Target, the putative galactose-6-phosphate isomerase subunit LacA from Selenomonadales: MKVALAANDAGAELKESIQEYLTGKGYEIEDFSHEDIFTATENVVEAIQKQGITRGIVIDDYGVAPFMIAAKHHGIVCAPTYEDYTSSMTRRHNSTQIITLGAKVTAEDLSCRLAENFVKTEYDGGRHQIRIDMLNREL

Starting design, a 90-residue minibinder: SFSFRGLSAAELLNFATGSPIAARALAASPFGSREELLAFLRLFRRYKVAAVRELEERIRNGDDSPETRRDLANAREYLAVIEELIAAAQ

Predicted complex (target, then binder):
Amino acid sequence: MKVALAANDAGAELKESIQEYLTGKGYEIEDFSHEDIFTATENVVEAIQKQGITRGIVIDDYGVAPFMIAAKHHGIVCAPTYEDYTSSMTRRHNSTQIITLGAKVTAEDLSCRLAENFVKTEYDGGRHQIRIDMLNREL
Amino acid sequence: SFSFRGLSAAELLNFATGSPIAARALAASPFGSREELLAFLRLFRRYKVAAVRELEERIRNGDDSPETRRDLANAREYLAVIEELIAAAQ
């Protein structure tokens, strides 16, 4: 499996750790990093939409900017992932394509485990849309 | 700088189902305006209030699993963090 991976300067050190960790687990990594988090994120979105890559990981200081950028693309499912609870919520959402990580939020060892758990999860074809109807009624 | 303008309900839901740590990351990250941050936090407060009520009702109606209890505890903690962040940003 090939995984799209990107960071800006703030996420670069964590990205290197994740790349080494996932490569050691047998995943092929394509690096889309850029100093500008907008460009880094857009590169990963394009990889998902147009290059047959099914999983993306984008890293900056807090994981918020890449989520906001990716989420504006129709059909892209992106979720911030900071610890075990957000990781489990990502697995409940059967179609999650991109996770974001915050280098200032989550320690290196945990981030590597969260990244592995994300990329190795196989979706079973069913999912529950928790709270979309509630969110839609309030927007 | 970034803006919340143009995010769909589905994108906001993906962030709103996060943990209390996600709320703190949101507040710590740069934004285009303080007014936009407050609007986002107040919107999520409404959703977390509703989530707590729904989960409490599910438990009263017999849906009392470890997962439901975990989701309720998370929603309560998230709401408390949101209130803290709103107060700090005002």

The site on the target comprised a largely nonpolar helix (V64 to K72), a strand (V77 to P80), a mixed stretch from Y82 to R92, and the C-terminal region from R131 onward. The binder set helix 1 against the strand, with its loops and other helices covering the surrounding surface. All structures and outcomes were computed predictions, and binding was never measured. Each round was compared with the parent sequence, the best design up to that point.

In round 1, our model estimated that A51E diminished binding. A51, in binder helix 3, had no stable contact with the target, and the glutamate variant could not be placed reliably, so contacts offered no explanation.

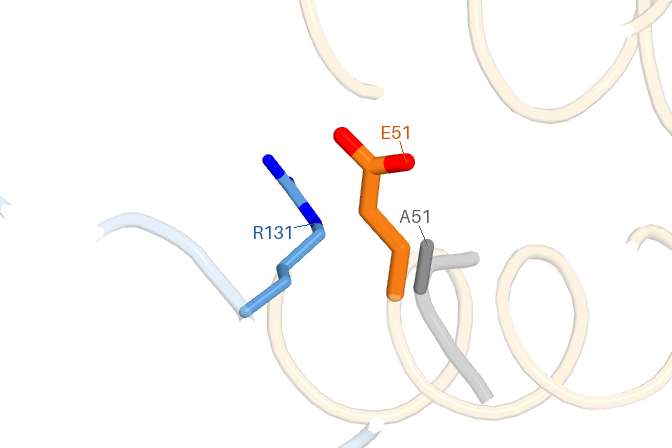
A51E overlaid on the parent pose near target R131, with the old side chain gray, the new one orange and the target blue. Only one of the repeated predictions is pictured each time, with dashes for its possible hydrogen bonds; the text counts only contacts that most of the models share.

In round 2, incorporating E11N was predicted to boost affinity. In helix 1, E11 had only rested against target A71, whereas N11 also met F67 and hydrogen-bonded to the backbone of A71, I76 and C78. An amide can both donate and accept hydrogen bonds, which probably suited this exposed backbone better than a carboxylate. The substitution was carried forward.

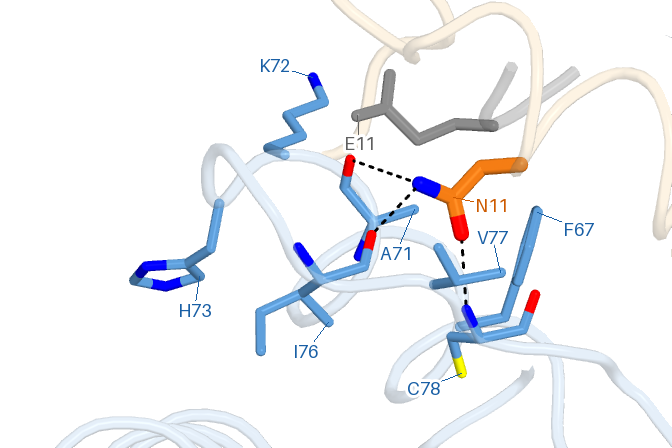
E11N among target F67, A71, I76 and C78.

Model output for S29L in round 3 showed severely impaired binding. The binder's loop serine had nestled against target Y62 and V64, and the leucine variant had no dependable binding mode. The space may have been too tight for a larger side chain.

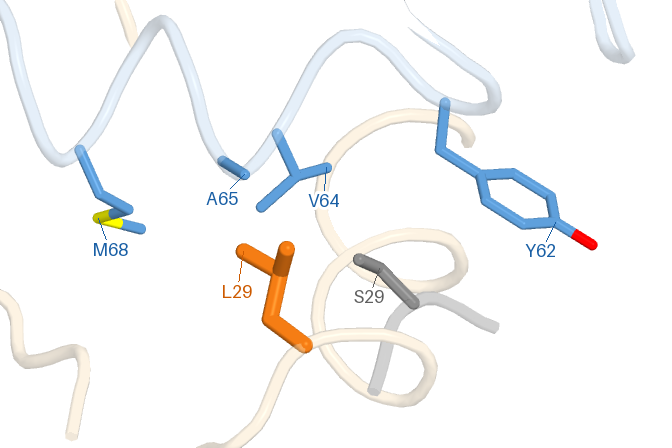
S29L overlaid on the parent pose beside target Y62, V64, A65 and M68.

With F15D applied in round 4, predicted binding was sharply reduced. F15, in helix 1, had lain against target F67 and P80, while the aspartate variant could not be positioned with confidence. Burying a charge on this nonpolar patch was probably costly.

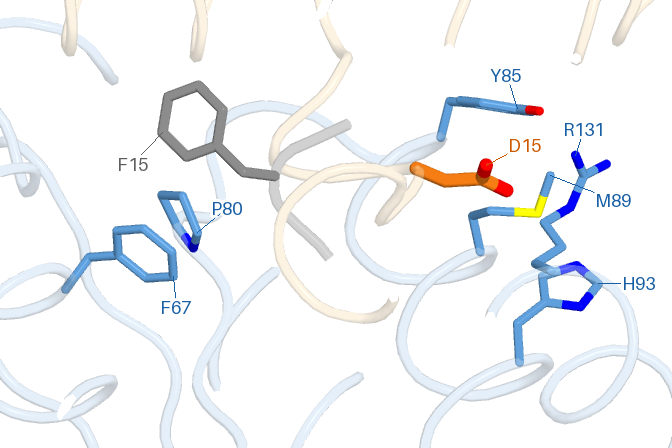
F15D overlaid on the parent pose near target F67, P80 and Y85.

In round 5, the model estimated that F15V diminished binding. Valine still touched target F67 and P80, although binder E54 lost contact with target M134. The milder penalty relative to aspartate suggested that nonpolar character preserved the contact, but that the aromatic ring filled the space better.

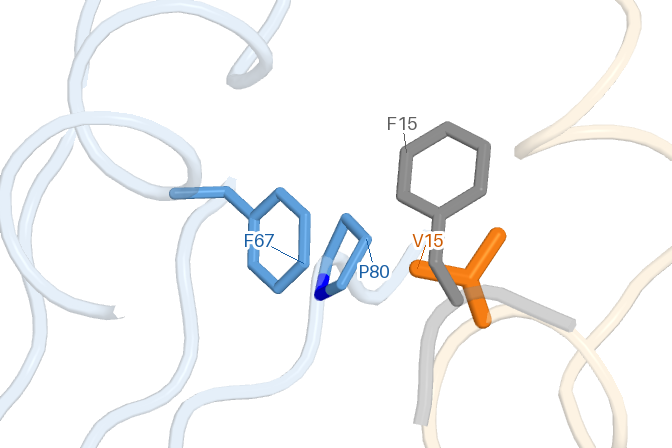
F15V beside target F67 and P80.

Incorporating L7Y in round 6 was predicted to raise affinity greatly. In the parent sequence, this loop leucine touched target A71 and K72. Tyrosine kept both and also reached M68, and its broader ring plausibly covered enough of the helix to outweigh a lost backbone hydrogen bond from binder S3 to target K72. L7Y joined E11N in the parent sequence.

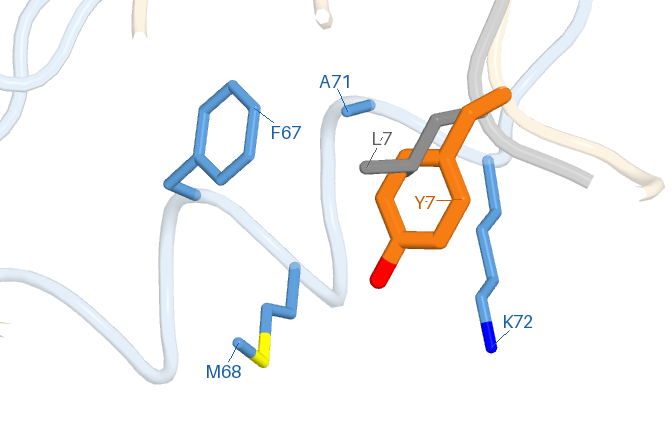
L7Y beside target F67, M68, A71 and K72.

Model output for L13M, L43F and Y47W in round 7 showed essentially unaltered binding. In helix 3, F43 and W47 both settled on target L135, replacing marginal contacts with L135 and M134. In helix 1, however, M13 only grazed the L135 side chain that L13 had engaged, and binder S19 lost its hydrogen bond to target E83. Gains and losses may have cancelled, and the set was not kept.

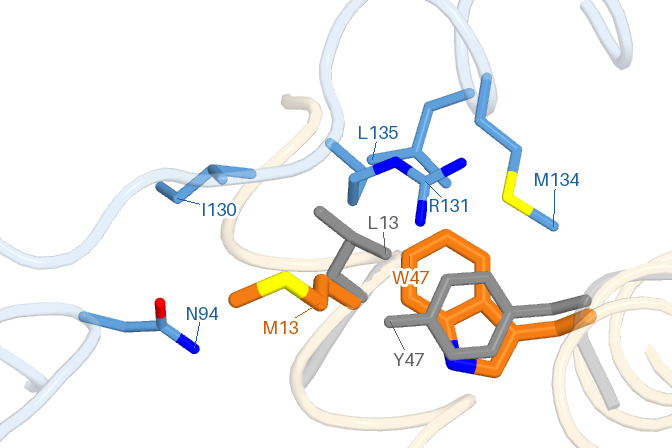
L13M and Y47W near target N94, R131, M134 and L135.

With A51E applied to the updated parent sequence in round 8, predicted binding was roughly maintained. Glutamate reached target M89, where alanine had made no lasting contact, but it formed no salt bridge. It was not retained, although the contrast with round 1 suggested that its effect depended on the surrounding sequence.

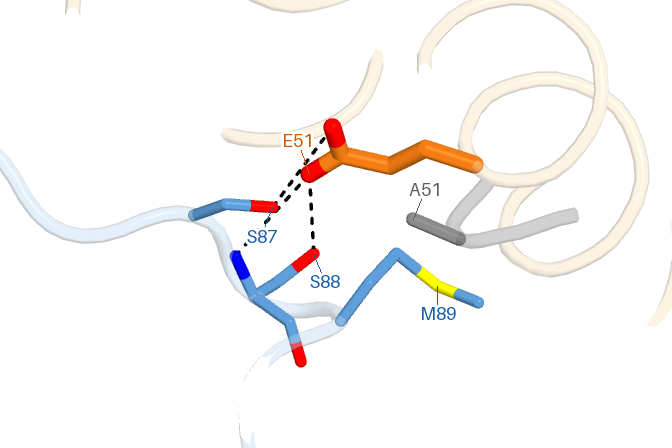
A51E near target S87, S88 and M89.

In round 9, our model estimated that G32L, E36W and A51E together boosted binding. Loop residue L32 gained a nonpolar contact with target M68, while W36 in helix 3 gave up the contact E36 had made there. E51 now formed a salt bridge with target R131, which also hydrogen-bonded to binder Y47 but lay near the like charge of binder R58. A51E alone had been neutral and the other two were not tested separately, so no single substitution could be credited. All three were carried forward.

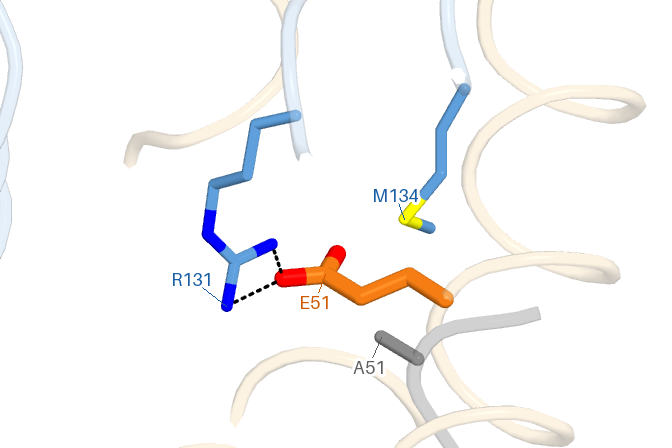
A51E beside target R131 and M134.

Incorporating N14Y, T17M and A22I in round 10 was predicted to reduce affinity substantially. N14, in helix 1, had hydrogen-bonded to target N94, T96 and the C78 backbone. Tyrosine lay against V77, A79 and H93 but kept only the bond to T96. Binder M17 made firmer contact with target M89, and I22 in helix 2 added target T86 to its contact with Y82. Disruption of the polar network was a likely cause, though it was not isolated.

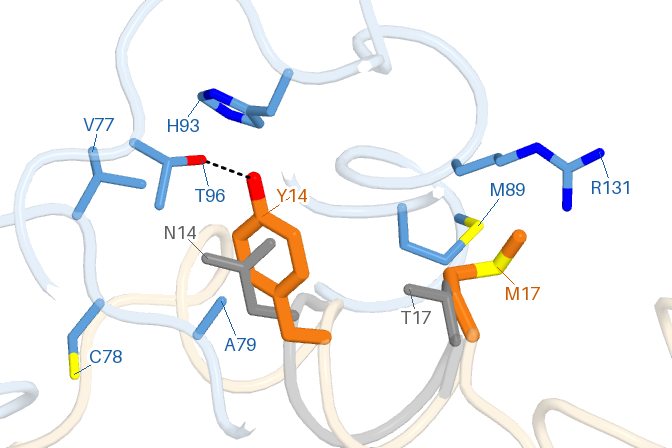
N14Y and T17M among target V77, C78, A79, M89, H93 and T96.

Model output for L12K in round 11 indicated strongly impaired binding. L12, in helix 1, had leaned on target L139, whereas lysine found no steady partner. Binder L43 also lost L139, and binder L13 lost target R131, suggesting that the charge unsettled a nonpolar cluster at the target's C-terminus.

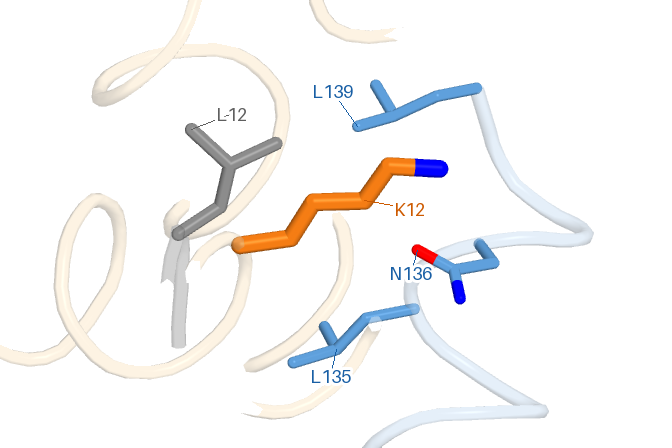
L12K near target L135, N136 and L139.

With G18V applied in round 12, modelled binding was reduced. The glycine, in the loop after helix 1, had only brushed target Y85 and T86. Valine reached target P80 and new hydrogen bonds appeared elsewhere, but the backbone bond from binder S19 to target T86 disappeared. This turn may have needed glycine's small size or conformational freedom.

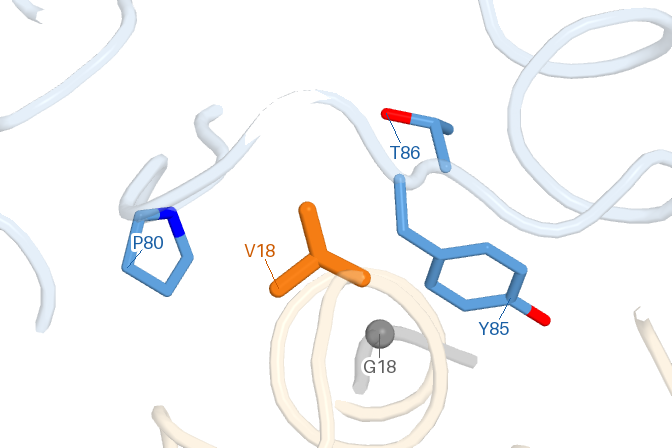
G18V beside target P80, Y85 and T86.

In round 13, the model estimated that A9T did not appreciably change binding. In helix 1, threonine turned glancing contacts with target I132, L135 and N136 into closer packing and hydrogen-bonded to N136. The bond may only have repaid the cost of removing water from the hydroxyl. The parent sequence stayed as it was.

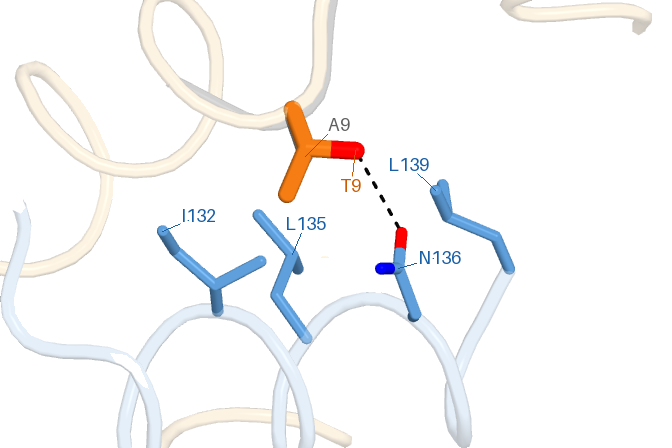
A9T beside target I132, L135, N136 and L139.

Incorporating N11F, I21A and S29N in round 14 was predicted to lower affinity steeply. No reliable complex emerged, so only the old contacts could be interpreted. Phenylalanine could not reproduce the side-chain bonds from N11 to the backbone of target I76 and C78, alanine shortened a helix 2 residue that had covered target Y82 and E83, and asparagine added bulk beside target Y62 and V64. Any of these could have contributed.

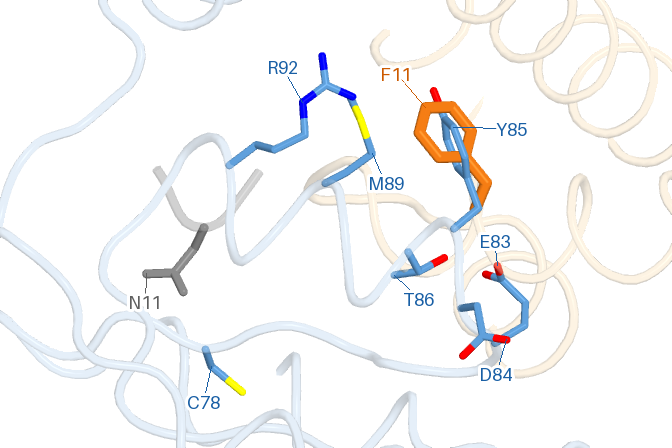
N11F overlaid on the parent pose, with target C78, E83, Y85 and M89.

Model output for Y7L in round 15 showed impaired binding. The restored leucine kept target A71 and K72 but no longer reached M68, and binder Y47 lost its hydrogen bond to target R131. This reversal supported the inference from round 6 that the ring's wider reach mattered.

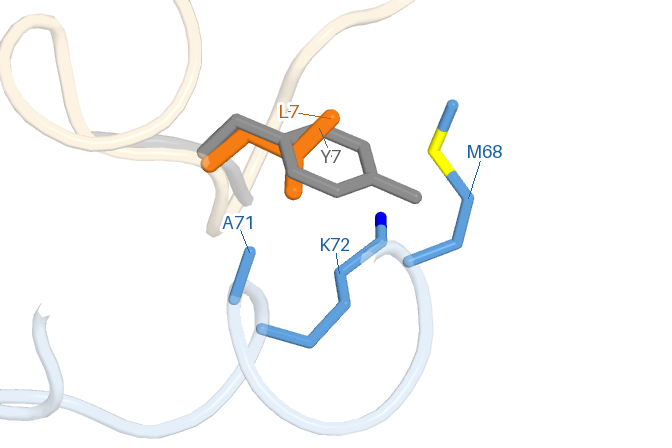
Y7L beside target M68, A71 and K72.

With L12F applied in round 16, binding was expected to be reduced. Phenylalanine lost leucine's contact with target L139, and binder R46 lost its hydrogen bond to the backbone of target E138. Taken with L12K, this suggested that the position depended on leucine's shape as well as its nonpolar character.

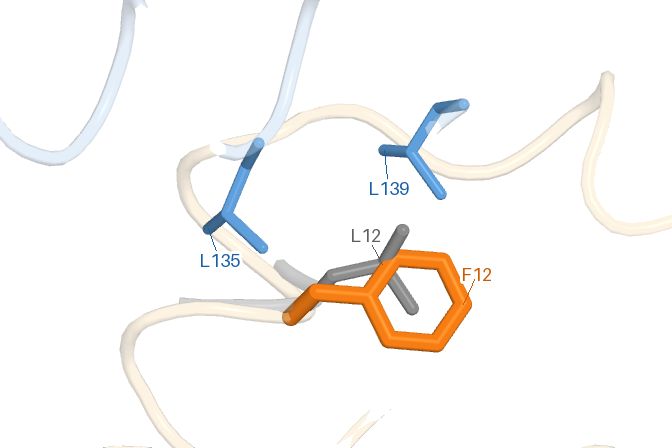
L12F near target L135 and L139.

The best design overall came from round 9. It carried L7Y, E11N, G32L, E36W and A51E, had a confidently modelled interface, and was predicted to bind far better than the starting design.

Final design: SFSFRGYSAANLLNFATGSPIAARALAASPFLSREWLLAFLRLFRRYKVAEVRELEERIRNGDDSPETRRDLANAREYLAVIEELIAAAQ

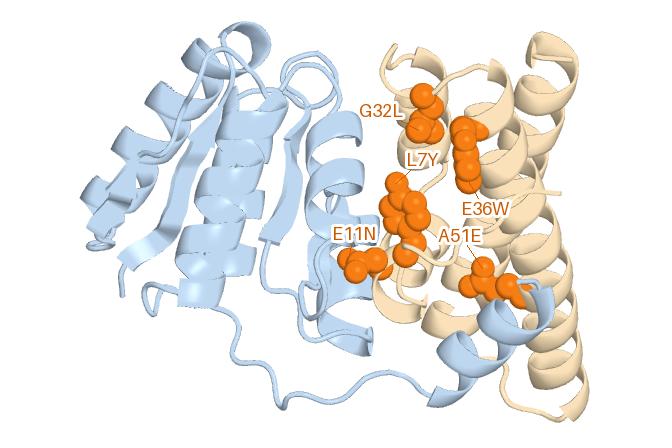
The final complex, with the target pale blue, the binder pale orange and side chains that differ from the start as orange spheres.

The predictions favored a binder that met the target's strand region with small amides, N11 for the I76 and C78 backbone and, on less direct evidence, N14 for C78, N94 and T96. Around these they favored closely fitted nonpolar packing, with an aromatic Y7 across target M68, A71 and K72, F15 on target F67 and P80, and L12 against target L139. A leucine at binder position 32 on target M68 and a glutamate at 51 paired with target R131 were favored only as a set with W36. The predictions argued against charge at binder positions 12 and 15, a ring at 12, smaller side chains at 7 and 15, and added bulk at loop residues G18 and S29. Extra packing around target L135 brought no clear predicted benefit.